# Swapping side chains on a minibinder for a Veillonella DUF1934 protein

The target is a DUF1934 domain-containing protein from Veillonella.

Target sequence: MEQIKRKDETLYIGSDWSRVYEIKGMDLKDATAICKFRDTNDTLLIEAECTIQDNRIYLTVKSALSLKIPRGVKQGKYDIFLIGNTYTYKIMMGSITFIPDVSMH

Starting binder: NPAGEAKESRLPGGLPLVVLPPITPADPIRQMLATLRASPGKLSKKERERFARNFRENAKELPPAEARRFLAEAEEALRRAQ

Modelled complex:
């Protein structure tokens, strides 16, 4: 069985969160990426802004968007889909820890 | 799984970079089905339609009885993801 890659993440609420995924040896023309953050009950919290340039996928959660995460939510899940014309793959998944901004009591 | 593990590093300025090997599964249909089954929650209508199209396109590579079995599994998984 092929395994989906796993990587745990941390997001600091009130700060920008950005990641770059580089995919070797694959044509990403006309592909899109989707990155959703959910709580432990699978309720959607936010979606990262995803753009693709060449063979790199850029994920961004701007600080203002991260503030929409309820302050009581400290743990969640995320995944990254790469969707092309003939394929749909989950390229990464994992848990995510949400660290609140202390200055925003 | 075709090649080595993901490499983690940083671009100039500290931006985290993850380098993944080529995504060339030995069994594309099983990988796509596993992807759908591993989803943590509901998918949008747009996402379900793209999954369904990609399942049908890849099922063309299979003998008819096997294709019908995989498409039935995909339809069930998509219904659960509504």

Every structure here, and every verdict on whether a swap helps or hurts binding, is computed rather than measured.

## L11->W

Swapping the binder's L11->W puts the variant behind its parent, the starting design, in the prediction. Leucine rests against the target's V20, whereas tryptophan leaves the binder without a reliable placement. The large ring may not fit there.

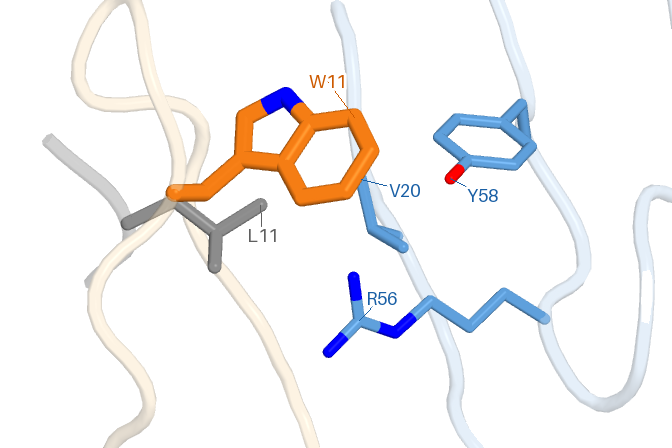
L11->W with the old side chain in gray, the new one in orange, and target residues V20, R56 and Y58 in blue. Here and below, any dashes link polar atoms that lie close in one sampled model; the description keeps to bonds found in a majority of the models.

## P21->W and Q31->Y

Together, P21->W and Q31->Y come out behind. In the parent, loop residue P21 touches target K5, and Q31 on the first helix touches target Y89. The variant has no dependable pose, so neither aromatic can be singled out.

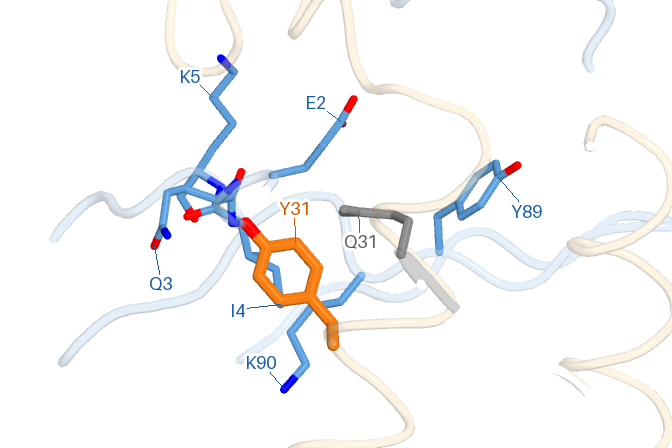
Q31->Y laid onto the parent's pose, near target I4, Y89 and K90.

## L15->M and P25->L

The prediction is about level for L15->M with P25->L. The binder shifts, and position 15 on its second strand trades target S18 and V20 for D16, T60 and K62. On the first helix, L25 keeps target Y89, adds I23, M26 and I91, and forms a backbone hydrogen bond with K24. Losses along the binder's strands may offset these gains, and the parent stays.

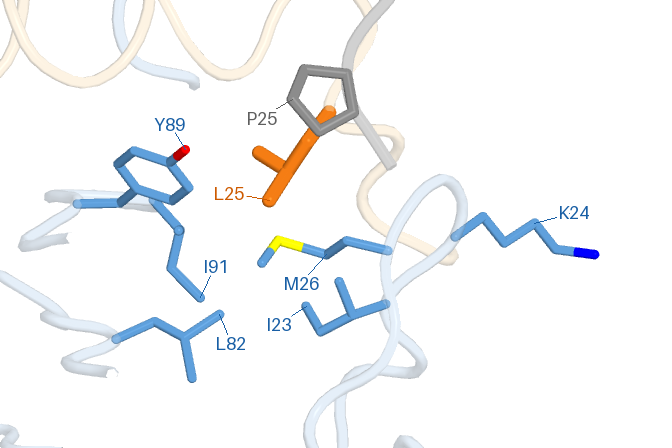
P25->L with the old binder laid onto the new pose, among target I23, K24, M26, Y89 and I91.

## V19->T and E73->Q

With V19->T and E73->Q, the variant comes out ahead and becomes the parent. On the second strand, valine leaned on target K24; threonine, similar in shape but carrying a hydroxyl, hydrogen-bonds to target E22. The pose shifts, and the backbone bond to target K24 passes from binder L20 to binder I23. Position 73 on the third helix has no lasting target contact, making T19 the likelier cause, though it is not tested alone.

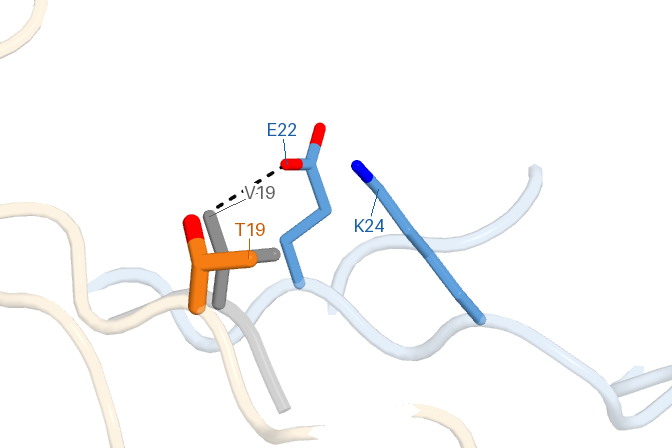
V19->T beside target E22 and K24.

## E8->R and L17->P

E8->R plus L17->P falls far behind, with no convincing complex predicted. The parent's E8, on the first strand, makes a salt bridge with target K7, and its L17 touches target V20. Arginine would face a like charge, and proline tends to disrupt strands, so either could be responsible.

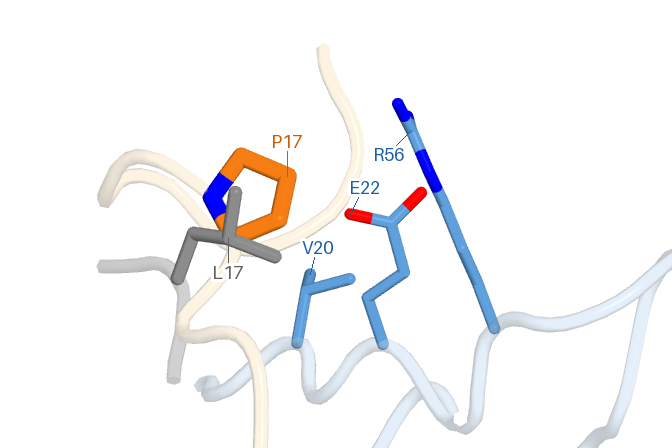
L17->P near target V20, E22 and R56.

## F51->Y

F51->Y leaves the prediction essentially unchanged and is not kept. Neither ring makes lasting contact with the target from this spot on the binder's second helix, so the added hydroxyl seems to have little to do.

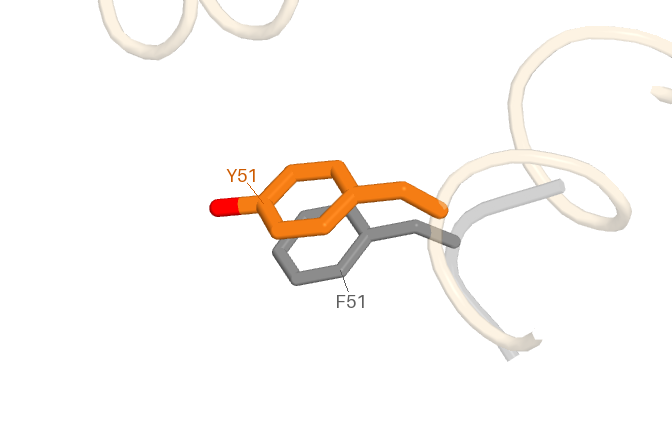
F51->Y, with no target residue close enough to draw.

## P16->K and V18->L

The second-strand swaps P16->K and V18->L finish even with the parent, which stays. Their backbone bonds to target V20 and E22 survive. Leucine keeps target K7 and Y21 and also reaches R19, while lysine brings a positive charge close to that same arginine. Extra packing and repulsion may cancel.

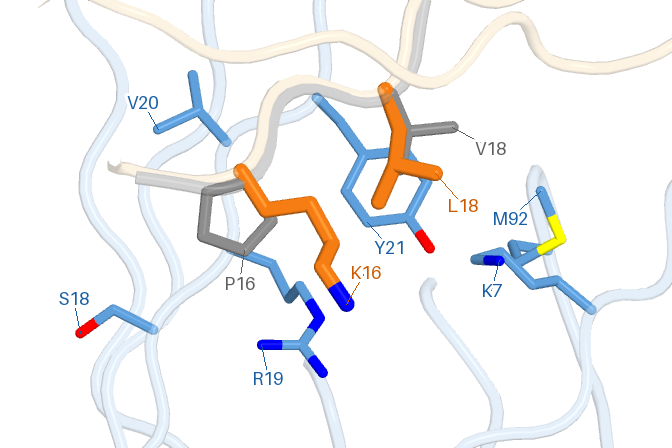
V18->L and P16->K against target K7, R19, V20 and Y21.

## E8->W and L11->F

Combining E8->W and L11->F leaves the variant far behind. Neither aromatic settles on the target, so the salt bridge to target K7 and leucine's contact with target V20 disappear. Binder T19 and L20 also lose hydrogen bonds to target E22, suggesting that the first strand helps hold the second in place.

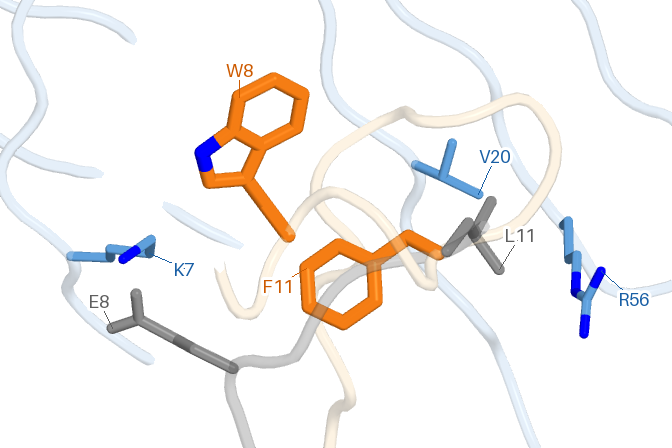
L11->F and E8->W with target K7, V20 and R56.

## I23->Y and M32->L

The prediction puts I23->Y with M32->L far behind. The binder's loop isoleucine nestles among target I23, M26 and Y89 and bonds to the backbone of target K24; tyrosine retains only Y89. On the first helix, methionine's contact with target Y87 gives way to leucine grazing T88. The pose shifts, perhaps because the new shapes fit this hydrophobic patch poorly.

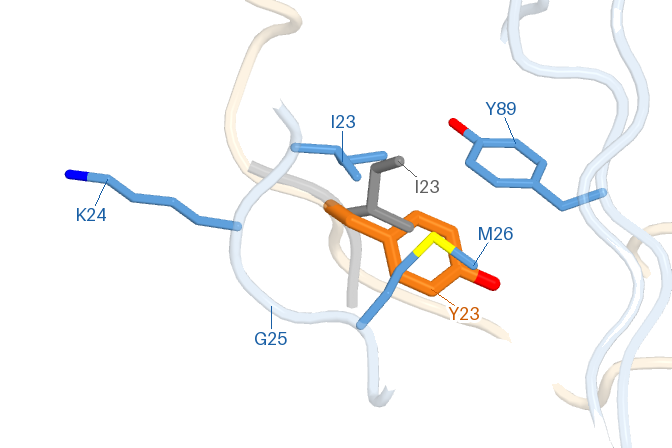
Binder I23->Y near target I23, K24, M26 and Y89.

## P16->R and P22->Y

P16->R and P22->Y land far behind, and the binder cannot be placed with confidence. In the parent, P16 lies against target R19, and loop residue P22 just brushes target K24. Repulsion from R19 is possible, but lysine at 16 was tolerated alongside V18->L, so charge alone is a doubtful explanation. Losing the loop proline's stiffness may also matter.

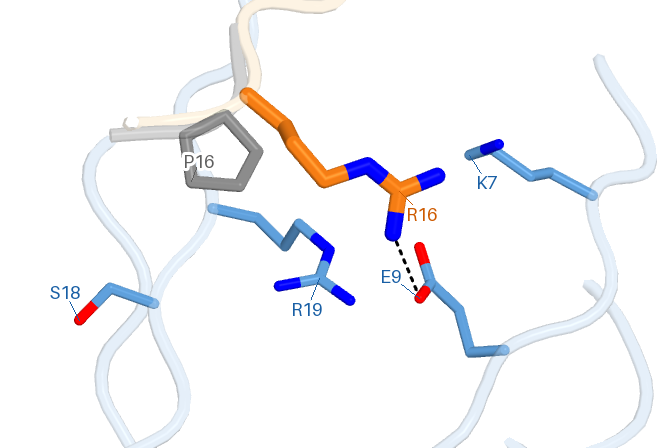
P16->R near target K7, E9, S18 and R19.

## F51->Y and N54->Q

Pairing F51->Y with N54->Q sends the variant far ahead in the prediction, and both swaps carry forward. On the second helix, asparagine scarcely reached target T86. Glutamine, one carbon longer, lies against target T86 and Y87 and hydrogen-bonds to T88 and the backbone of G84 and Y87. Binder Y51 and R50 now engage target T88 too. Since F51->Y alone made no difference, glutamine's reach appears decisive, possibly with help from the tyrosine.

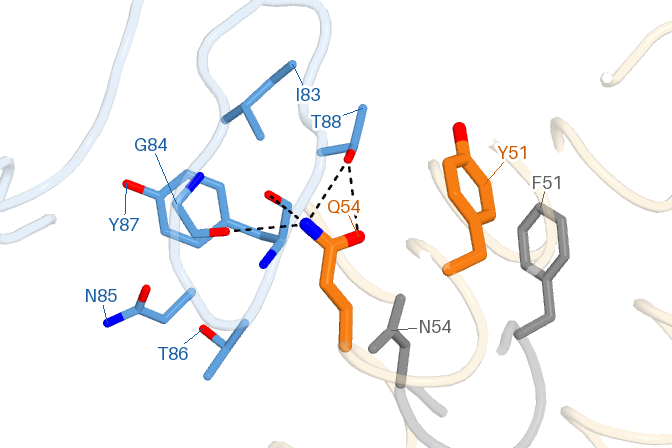
N54->Q and F51->Y beside target G84, T86, Y87 and T88.

## Q31->T

On its own, Q31->T comes out far behind the new parent. From the first helix, glutamine touches target I4, Y89 and K90 and hydrogen-bonds to the K90 backbone. Threonine keeps only Y89, probably because its short, branched side chain cannot span the gap.

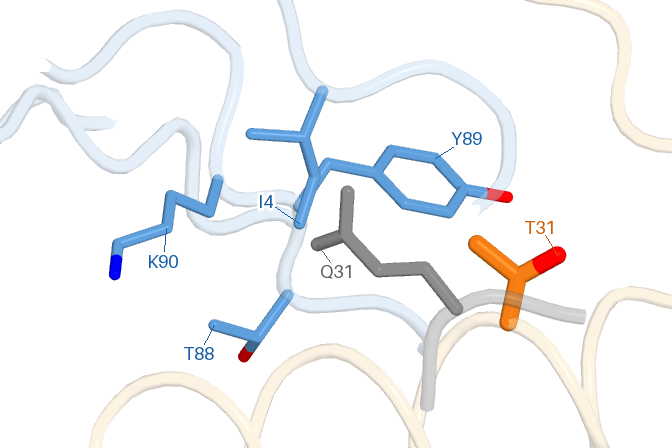
Q31->T with target I4, Y89 and K90.

## Q31->N and R69->A

Q31->N with R69->A roughly ties the parent and is not adopted. Asparagine gives up target I4 but preserves the contacts with Y89 and K90, including the backbone bond, which suggests that the amide is what counts. Position 69, on the binder's third helix, has no persistent target contact with either side chain.

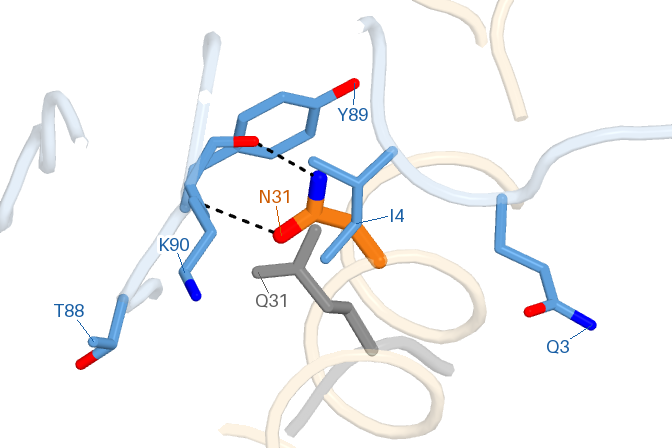
Q31->N near target Q3, I4, Y89 and K90.

## T19->K and D27->R

A variant carrying T19->K and D27->R trails far behind and yields no trustworthy pose. The parent's T19 hydrogen-bonds to target E22, while D27 on its first helix sits against target E2 and Y89. Positive charges near two glutamates look attractive on paper, and the contacts do not explain the result.

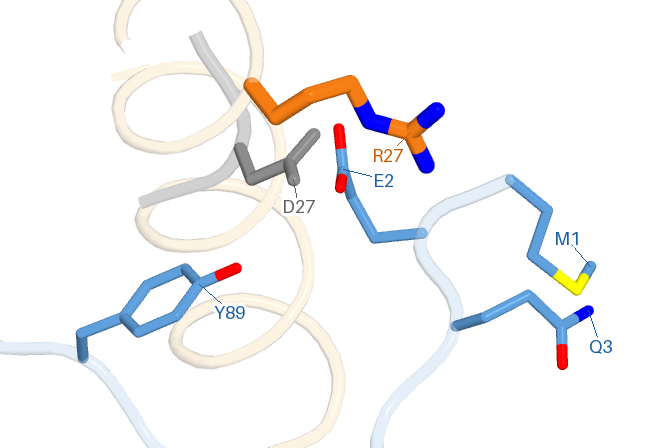
D27->R near target M1, E2, Q3 and Y89.

## V18->T and P22->A

V18->T and P22->A together drop far behind in the prediction. Threonine keeps the backbone pairing and target Y21, but hydrogen-bonds to target K7 where valine packed against it. Alanine still touches target K24. Elsewhere, binder M32 leaves target Y87, and binder R50 loses its bond to target T88. A more polar strand or a looser loop might be the cause, though the local changes look small for such a drop.

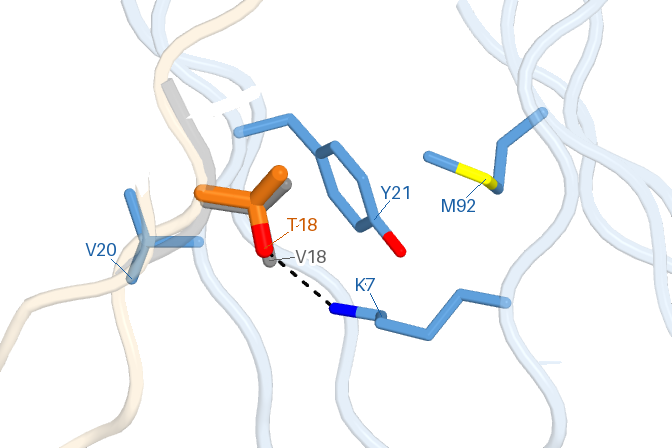
V18->T among target K7, V20, Y21 and M92.

## L15->T and Q31->N

L15->T combined with Q31->N comes out ahead, giving a new parent. On the second strand, threonine keeps target S18 and exchanges V20 for R19, a polar pair that may suit it. Asparagine again holds the backbone of target K90. Its earlier tie alongside R69->A points toward T15 or the combination, but neither swap is isolated.

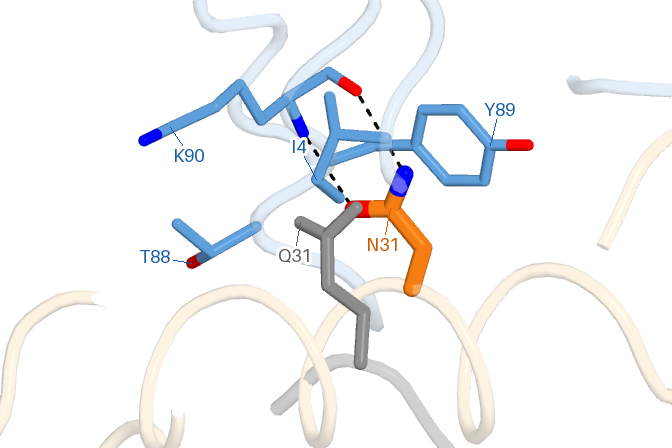
Q31->N beside target I4, T88, Y89 and K90.

## P28->A

The single swap P28->A moves ahead in the prediction and is kept. Proline on the first helix pressed against target Y89, while alanine only skims Y87 and Y89. Elsewhere, binder A6 and L20 gain target K5, and binder T19 gains target K24. Removing the rigid ring may let the binder settle more comfortably.

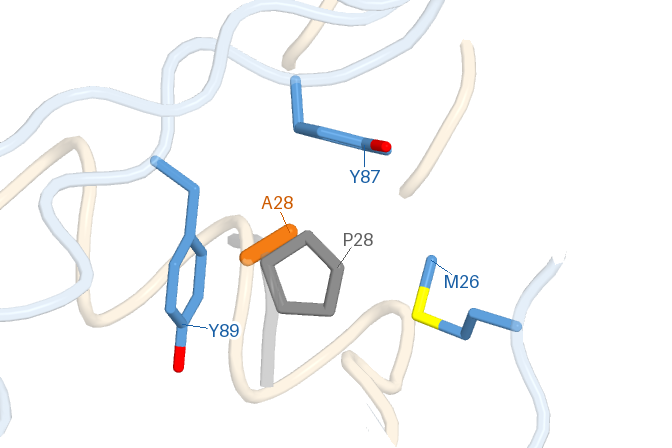
P28->A near target M26, Y87 and Y89.

## L17->A

With L17->A, the variant runs level and the parent stays. Leucine on the second strand rests on target V20, which alanine hardly reaches. That side-chain contact apparently contributes little.

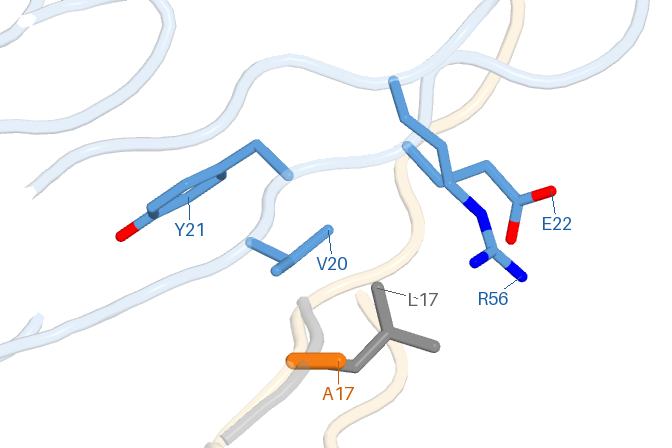
L17->A near target V20, Y21, E22 and R56.

## What this target wants from a binder

The best design carries L15->T, V19->T, P28->A, Q31->N, F51->Y, N54->Q and E73->Q, and comes out far ahead of the start, with a confidently predicted interface.

Final binder: NPAGEAKESRLPGGTPLVTLPPITPADAIRNMLATLRASPGKLSKKERERYARQFRENAKELPPAEARRFLAQAEEALRRAQ

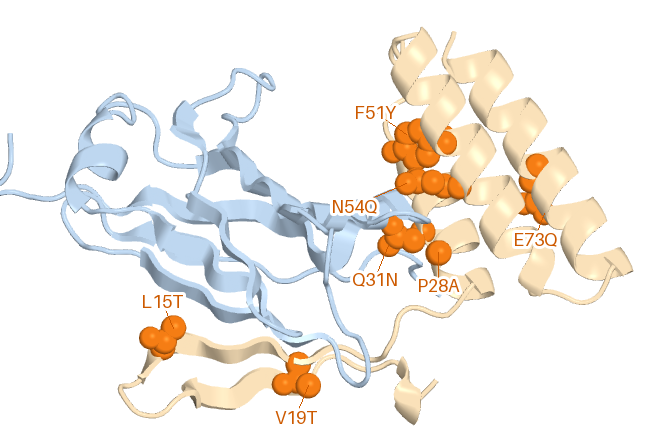
The final complex, with the target pale blue, the binder pale orange, and side chains that differ from the start as orange spheres.

The predictions favor a binder strand whose positions 16, 18 and 20 pair with the backbone of target V20, E22 and K24. Along that binder strand, they favor threonine at 15 and 19 and a nonpolar valine or leucine at 18, although all of that evidence comes from paired swaps. Position 17 tolerates alanine. Nearby, the best design keeps E8 opposite target K7, L11 on target V20, and its own I23 against target M26 and Y89.

From the helices, the predictions favor amides that reach the target's backbone: glutamine or asparagine at 31 for target K90, and glutamine at 54, accompanied by Y51, for the target stretch from G84 to T88. Alanine is preferred to proline at binder position 28.

The clearest things to avoid in the binder are tryptophan at 11 and threonine at 31, each predicted to hurt by itself. Pairs that replace E8, put large aromatics into the loop at 21 to 23, add positive charges at 19 and 27, or combine T18 with A22 also come out behind, though the blame within each pair remains open.